# Fitting a nanobody to the helical face of a phage protein

The nanobody in this tutorial covers a largely helical surface of its target, a phage protein, where aromatic and aliphatic side chains lie among polar and acidic ones.

Target sequence: MFEIKLKKGGVEKEFKKDFISVEDNLLAIEHQVRQQALYSGEKDIFNPAKHRKVNEAYLQMFVDMYQKQFTVEDLKQADMSILDELNELYLEALGGKKEESDEETEGEEKKEQ

Starting nanobody sequence: EVQLVESGGGLVQPGGSLTLSCAASGFNFNLYDMAWYRQAPGKKRELVAYIRTSGSASYMKSVKGRFTISRDNAKNSVYLQMNSLRAEDTAVYYCAAPRPGLIRLYWGQGTLVTVSS

Modelled complex:
């Protein structure tokens, strides 16, 4: 089971997902391909608009995985730490594989601008 | 726990050279692309150089031909060789590693490079 908390309409709400569906797996694979294409491109990797397009598609993927109970705009206004919780869903949707503790060691990210 | 530790920053004259190092731990370094970013005072953090697991590298236009990114998988380290340094290269330089799927990166604490007479 996965849960996230978001402010929606000025009130914090909790959203739940009980299991990972086949559609969730397909969506995760599509994002993996989009991200890989961006980072393998010599020019695209330096293009802020290309990064934004891929990053917004990443957020839309979670909106779709949660059955559109919230929007990309709701996610954009959330505390940045929500991305760590969402990424656990993404990694499990890819095939249940979880990177060795790297998403759970967040010390350097506290110093982000 | 993922750690990225930069070193090698300092004061250098225009036209000079400097090598930055980044020691990585807490993840399988061989499987991750690595990058150097920089942030000058009052400016946005920007990607400087990117090195893939294959060893292929990409550079921002203003540093291409002057900077070289490299990696040593045996030492879990990434390097930035900076030649022909200019005043506009003055910034805090950050080592970074992409996280799978996530739009956030792992970051080091940064090392200051000052290019001044």
């Amino acid at each position: 089971m996965f849960e996230i908390k978001l402010k929606k309409g000025g009130v914090e709400k909790e959203f739940k997902k009980d299991f990972i569906s086949v559609e969730d797996n397909l969506l995760a694979i599509e994002h993996q391909v989009r991200q890989q294409a961006l980072y393998s491109g010599e020019k695209d990797i330096f293009n802020p608009a290309k990064h934004r397009k891929v990053n917004e598609a990443y957020l839309q993927m979670f909106v779709d995985m949660y059955q559109k109970q919230f929007t990309v705009e709701d996610l954009k206004q959330a505390d940045m730490s929500i991305l760590d919780e969402l990424n656990e869903l993404y990694l499990e949707a890819l095939g249940g594989k979880k990177e060795e503790s790297d998403e759970e060691t967040e010390g350097e990210e506290k110093k982000e601008q | 726990e993922v750690q990225l530790v930069e070193s090698g920053g300092g004061l250098v004259q225009p036209g000079g050279s400097l090598t930055l190092s980044c020691a990585a731990s807490g993840f399988n370094f061989n499987l991750y692309d690595m990058a150097w970013y920089r942030q000058a005072p009052g400016k946005k953090r920007e990607l400087v150089a990117y090195i893939r697991t294959s060893g292929s590298a990409s550079y921002m236009k203003s540093v291409k031909g002057r900077f070289t990114i490299s990696r040593d998988n045996a030492k879990n380290s990434v390097y930035l060789q900076m030649n022909s340094l200019r005043a506009e290269d003055t910034a805090v330089y950050y080592c970074a590693a992409p996280r799978p799927g996530l739009i956030r990166l792992y970051w080091g604490q940064g090392t200051l490079v000052t290019v001044s007479s």

Every structure and binding outcome here is a computed prediction, with no measurement behind it. Residues are numbered sequentially along each chain, without an antibody numbering scheme. Each round mutates the best design so far, either in its binding loops (CDR1, CDR2 and CDR3) or at their edges, and mutated residues always belong to the binder.

## Round 1: R52->L and L102->P

Problem: Would dropping R52->L with L102->P mean missing a better binder?

Solution: No, drop the pair; predicted binding declines sharply. In the starting design, R52 in CDR2 hydrogen-bonds to the backbone of target Y39. L102 in CDR3 rests against target Y58, L83 and N87, and its backbone bonds to N87. The variant cannot be placed reliably, and this round cannot divide the blame.

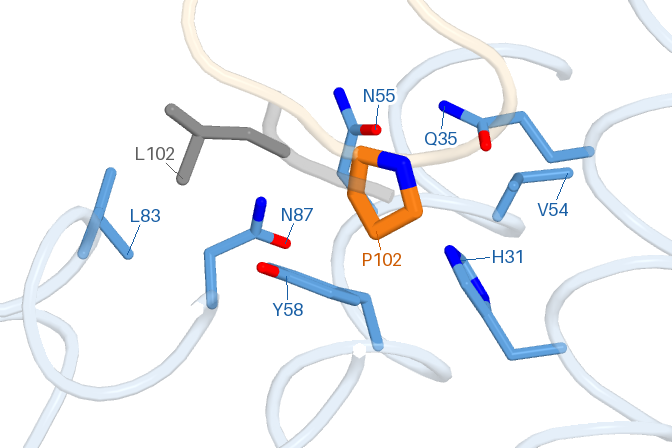
L102->P is overlaid on the earlier pose, with the old side chain gray, the new one orange and target residues, including Y58, L83 and N87, blue. Each close-up shows one of several predicted models, with close polar atoms joined by dashes; a bond that most other predictions lack is treated as absent in the text.

## Round 2: Y50->L and S58->Y

Problem: Is Y50->L with S58->Y likely to improve, impair or maintain binding?

Solution: It is predicted to impair binding greatly. In CDR2, Y50 lies against target Y39 and I45, and S58 against target F46. The variant has no dependable pose. Removing one ring and adding another may spoil the fit to this hydrophobic patch.

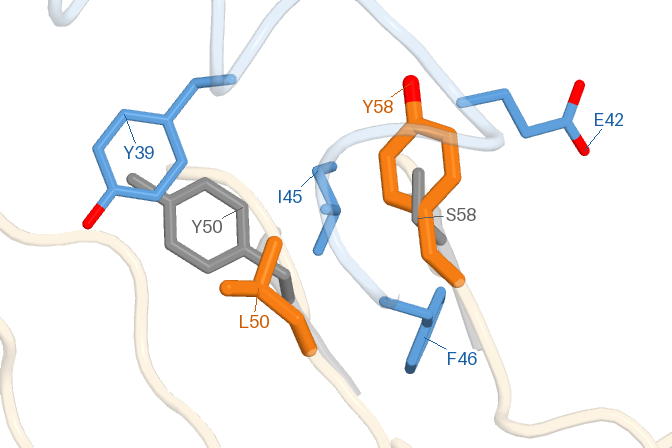
Y50->L and S58->Y appear with target Y39, E42, I45 and F46.

## Round 3: R52->G and L105->E

Problem: Does R52->G with L105->E help or hurt?

Solution: It hurts predicted binding badly. Glycine removes the side chain that reaches the backbone of target Y39, while L105 in CDR3 has no consistent contact to lose. The missing arginine is a plausible cause, but the pose is uncertain and the added charge could also matter.

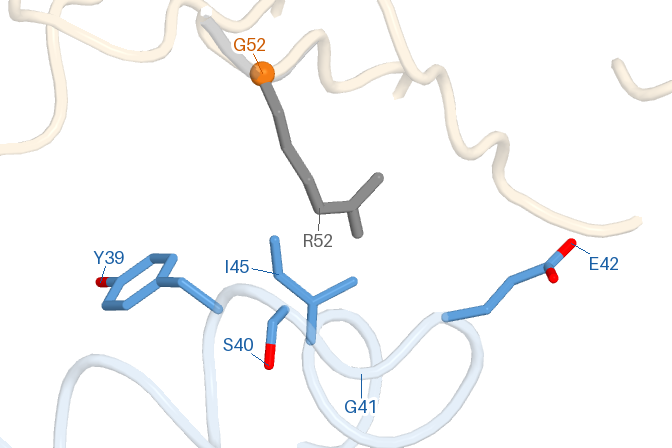
R52->G is overlaid on the earlier pose beside target Y39, S40 and G41.

## Round 4: R104->N

Problem: Does R104->N give better affinity than the best design so far?

Solution: No, predicted affinity is about equal, and the mutation is not kept. R104 in CDR3 leans on target M80 and L83 and forms a salt bridge with target D84. Asparagine only grazes the first two, and the binder shifts. That salt bridge seems dispensable here, or the shift compensates for it.

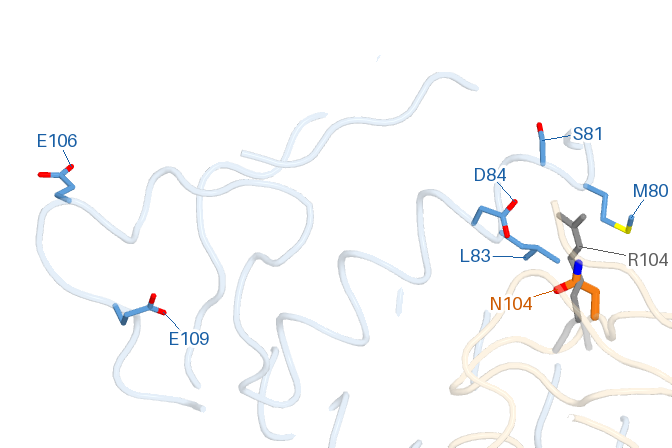
R104->N is shown with target M80, L83 and D84.

## Round 5: L102->P

Problem: Would discarding L102->P on its own mean losing a better binder?

Solution: No, predicted binding declines. Leucine's contacts with target Y58, L83 and N87 give way to an uncertain placement. Proline restricts the backbone and lacks an amide hydrogen, so it may distort the loop where it bonds to target N87. The larger loss in round 1 suggests that R52->L adds harm of its own.

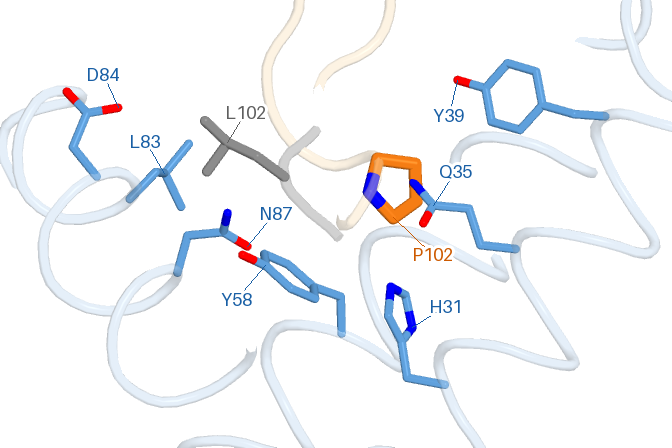
L102->P is overlaid on the earlier pose near target Y58, L83 and N87.

## Round 6: G101->T

Problem: Should we expect G101->T to improve, impair or maintain binding?

Solution: Expect it to impair binding. The backbone of G101 in CDR3 hydrogen-bonds to target H31, Q35 and Y58, whereas the threonine variant finds no convincing pose. A branched side chain probably hinders the close approach or tight turn that glycine allows.

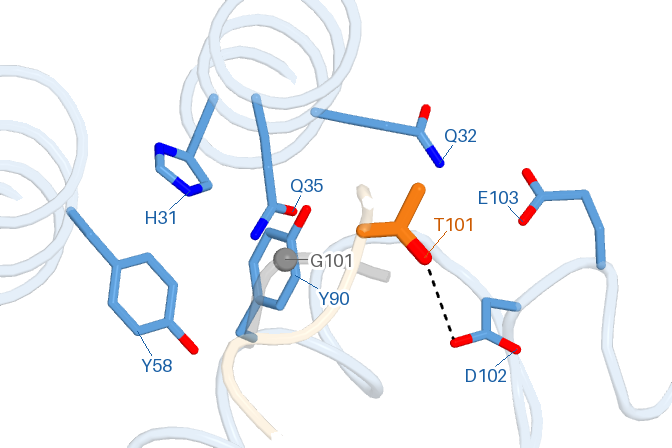
G101->T appears with target H31, Q35 and Y58.

## Round 7: S58->K and Y106->H

Problem: Does pairing S58->K with Y106->H help or hurt?

Solution: It hurts, with a large predicted loss. The small S58 touches target F46, while Y106 in CDR3 makes no lasting contact. A long, charged lysine may suit that aromatic neighbor poorly, but the new contacts are unresolved and neither mutation is tested alone.

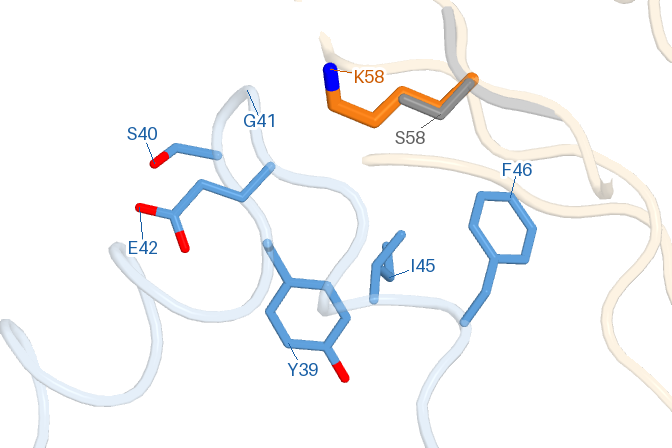
S58->K is shown with target E42, I45 and F46.

## Round 8: Y59->F

Problem: Does Y59->F raise affinity above that of the best design so far?

Solution: No, computed affinity is about equal, so tyrosine stays. Either ring at this CDR2 position only brushes target F46. Although the pose moves, the hydroxyl appears to contribute little.

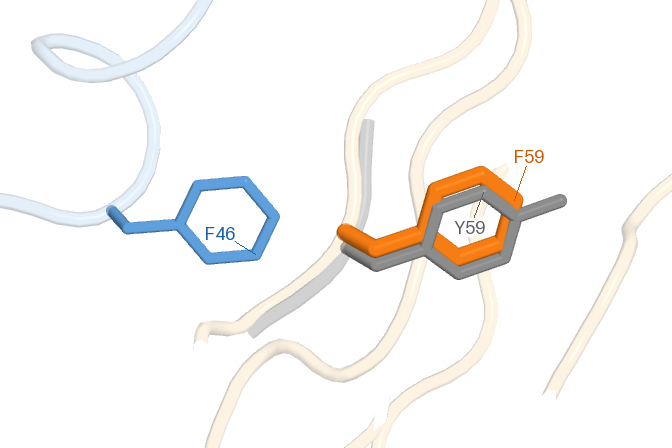
Y59->F appears beside target F46.

## Round 9: S58->N and R99->P

Problem: Would leaving out S58->N with R99->P cost us a better binder?

Solution: No, modelled binding falls steeply. Asparagine puts a larger polar group beside target F46, and proline removes the CDR3 charge that pairs with target D84. Either change could be responsible, and there is no trustworthy pose to decide between them.

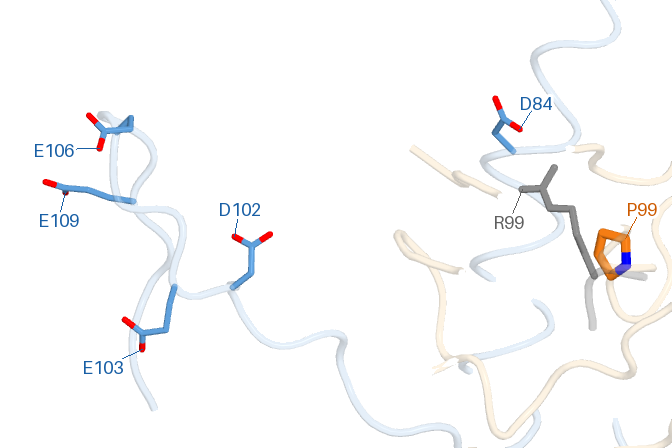
R99->P is shown with target D84, D102 and E103.

## Round 10: Y32->W and R104->L

Problem: Will Y32->W with R104->L improve, impair or maintain binding?

Solution: It is expected to impair binding. Y32 in CDR1 has no stable contact, and leucine cannot reproduce the salt bridge from R104 to target D84. Round 4 tolerates losing that bridge, so the bulky tryptophan or the leucine itself may be the trouble. The variant's placement is too uncertain to tell.

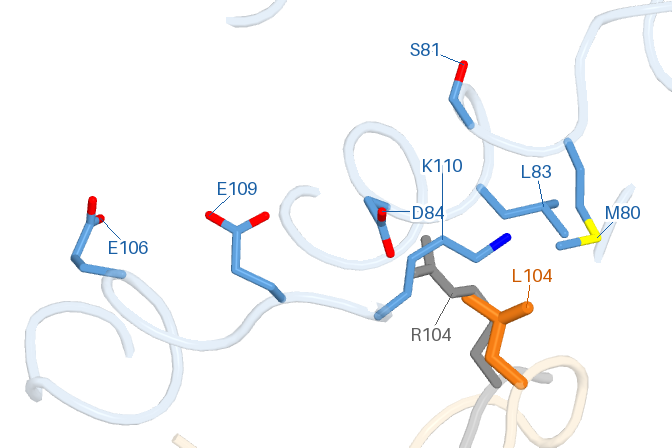
R104->L appears with target M80, L83 and D84.

## Round 11: R52->H and R99->N

Problem: Does R52->H with R99->N help or hurt?

Solution: It hurts predicted binding severely, and no clear pose emerges. Histidine may be too short to reach the backbone of target Y39, and neutral asparagine cannot form a salt bridge with target D84. Their separate effects are unknown, and the starting sequence remains the best design so far.

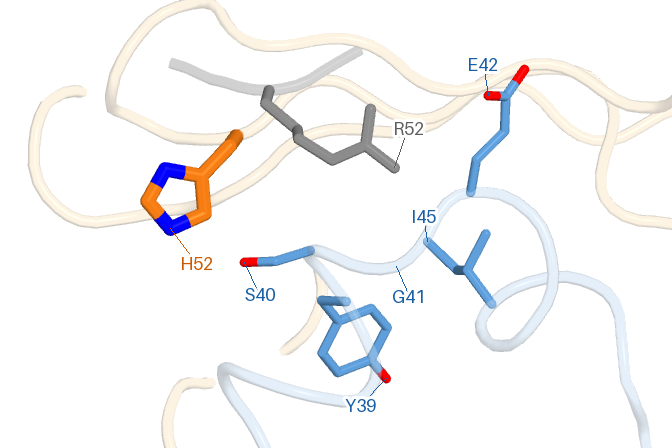
R52->H is shown with target Y39, S40 and G41.

## Round 12: P98->R

Problem: Does P98->R give better affinity than the best design so far?

Solution: Yes, predicted affinity is better, and the mutation is carried forward. P98 in CDR3 has no steady partner, whereas arginine hydrogen-bonds to target Q35 and Y39 and lies against Y39. Its long chain and flat, hydrogen-donating tip suit an amide beside an aromatic ring.

The binder also shifts. Its L102 leaves target L83 for Y90 and L91 and gains a backbone bond to target Q35. The salt bridge from binder R99 to target D84 disappears, as does the backbone bond from binder P100 to target N87. The new contacts apparently outweigh these losses.

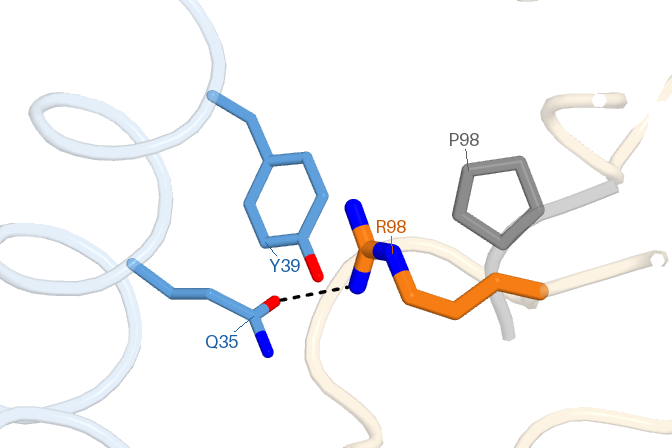
P98->R appears with target Q35 and Y39.

## Round 13: S58->A and L102->G

Problem: Would dropping S58->A with L102->G mean missing a better binder?

Solution: Yes, keep both; predicted binding is far better, and they join R98 in the best design so far. Alanine preserves the contact with target F46. Glycine gives up leucine's packing against target N87, Y90 and L91, but keeps the backbone bond to target Q35 and adds one to N87.

Nearby, binder R104 settles against target M80 and L83, and binder Y106 gains a hydrogen bond to target D84. Glycine may let CDR3 seat more closely, and alanine's methyl may suit the phenyl ring, though neither mutation can be credited alone.

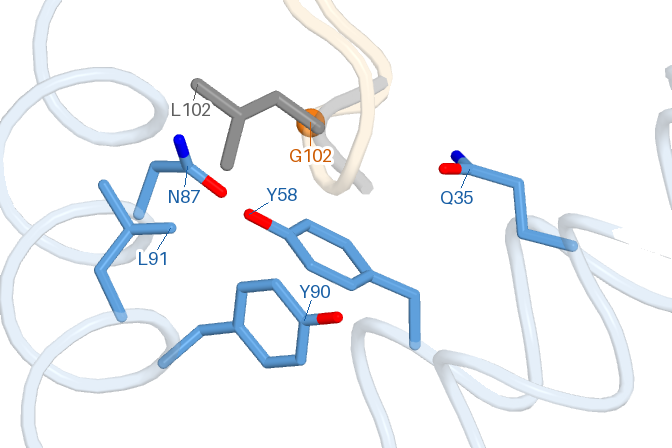
L102->G is shown with target Q35, N87, Y90 and L91.

## Round 14: Y32->V and R99->P

Problem: Is Y32->V with R99->P likely to improve, impair or maintain binding?

Solution: It is predicted to impair binding greatly. Y32 now touches and hydrogen-bonds to target D102, while R99 only skims target N87, L91, E100 and D102. Neither replacement holds a contact, and binder R98 loses its hydrogen bond to target Y39. The missing tyrosine, a loop stiffened by proline, or both may explain the loss.

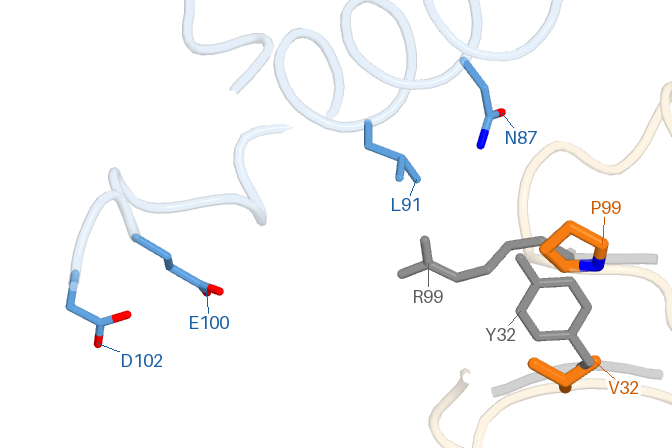
Y32->V and R99->P appear with target N87, L91, E100 and D102.

## Round 15: R98->D

Problem: Does R98->D help or hurt?

Solution: It hurts computed binding badly. Arginine engages target Q35 and Y39, whereas the aspartate variant cannot be positioned with confidence. A short, negative side chain probably lacks the reach and hydrogen-bond donors that this site favors.

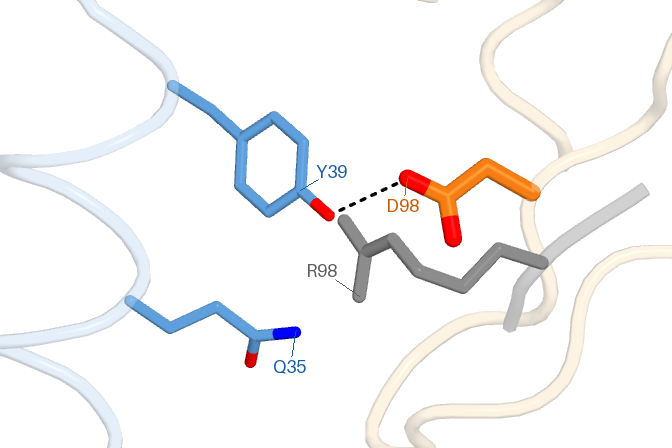
R98->D is shown with target Q35 and Y39.

## Round 16: G26->N

Problem: Does G26->N offer better affinity than the best design so far?

Solution: No, predicted affinity is about equal, and glycine stays. Both residues make only glancing contact with target D102, so this CDR1 position seems too peripheral for the swap to matter.

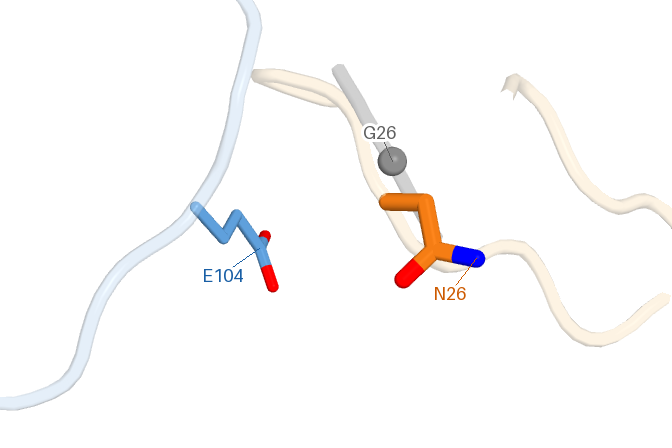
G26->N appears with target E104.

## Round 17: R98->M and G101->S

Problem: Would passing over R98->M with G101->S mean missing a better binder?

Solution: No, predicted binding drops sharply, with no reliable pose. Methionine is long but cannot replace arginine's hydrogen bonds to target Q35 and Y39. Serine adds a side chain where the G101 backbone meets target H31 and Q35. Either could disrupt this polar cluster.

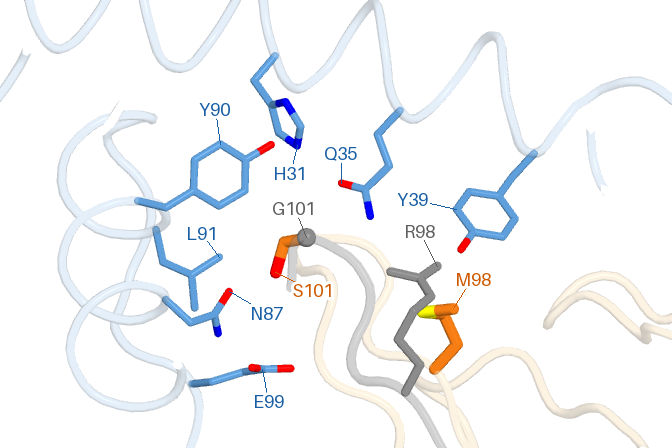
R98->M and G101->S are shown with target H31, Q35 and Y39.

## Round 18: G101->Q

Problem: Should G101->Q improve, impair or maintain binding?

Solution: It is expected to impair binding severely. Glutamine reaches target Y90, but the backbone bonds to target H31 and Q35 vanish. The binder moves, and its G102 also loses its bond to target Q35. Together with round 6, this suggests that a side chain here prevents the loop from seating.

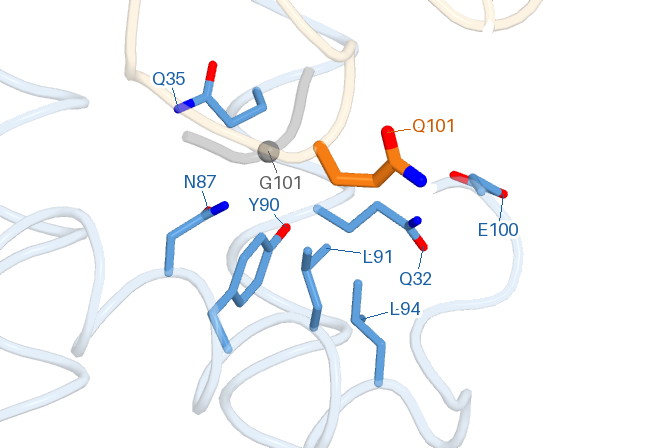
G101->Q appears with target Q35, N87 and Y90.

## Round 19: R52->L

Problem: Does R52->L alone help or hurt?

Solution: It hurts predicted binding greatly. R52 now hydrogen-bonds to the backbone of target Y39, S40 and G41 and rests against S40, while leucine scarcely reaches Y39. Arginine probably suits the carbonyls exposed where this target helix ends, which would also fit the losses with glycine and histidine in paired mutations.

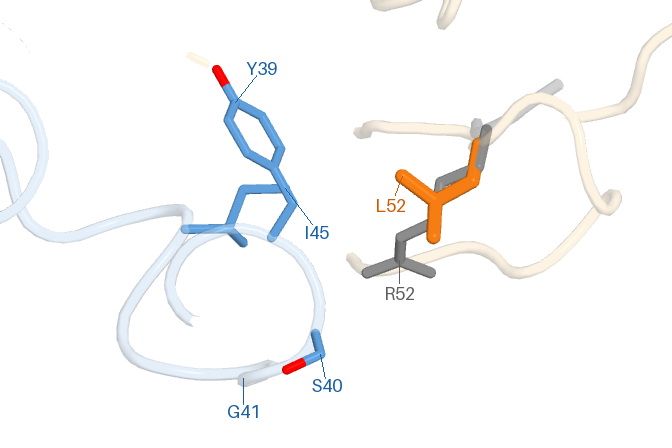
R52->L is shown with target Y39, S40, G41 and I45.

## What this target wants from a binder

The best design overall carries S58->A, P98->R and L102->G. It is predicted to bind far better than the start, with moderate confidence in its modelled interface.

Final sequence: EVQLVESGGGLVQPGGSLTLSCAASGFNFNLYDMAWYRQAPGKKRELVAYIRTSGSAAYMKSVKGRFTISRDNAKNSVYLQMNSLRAEDTAVYYCAARRPGGIRLYWGQGTLVTVSS

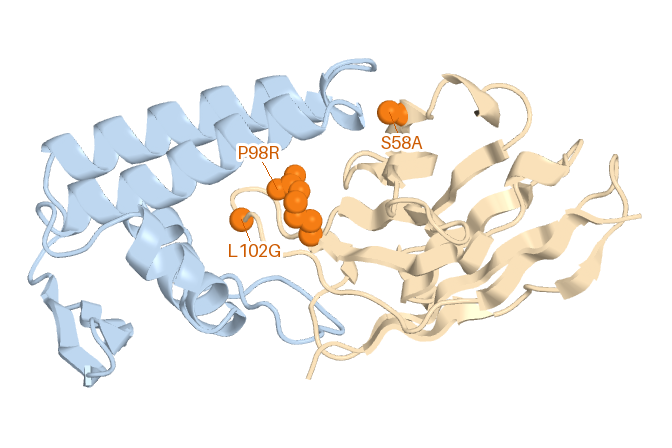
The whole final complex shows the target in pale blue and the binder in pale orange, with side chains that differ from the start as orange spheres.

The predictions favor a CDR3 that presents its backbone to target H31, Q35 and N87, with glycine at binder position 101 and, on paired evidence, at 102. They also favor long hydrogen-bond donors: binder R98 for target Q35 and Y39, and binder R52 for the target backbone from Y39 to G41.

The target's Y39, I45 and F46 patch is covered by aromatic and nonpolar binder residues L47, Y50, A58 and M60, with a small side chain apparently preferred at 58. Binder Y32 and Y106 offer hydrogen bonds to target D102 and D84, respectively, and binder R104 spans target M80, L83 and D84. Binder I103 nestles against target N55, Y58 and L83, and binder K64 pairs with target E42, though neither is tested.

The predictions argue against replacing binder R52 or R98 with shorter or nonpolar residues, adding bulk at 101, or putting proline at 102. Larger residues at 58 and proline at 99 also look unfavorable, though they appear only alongside other mutations.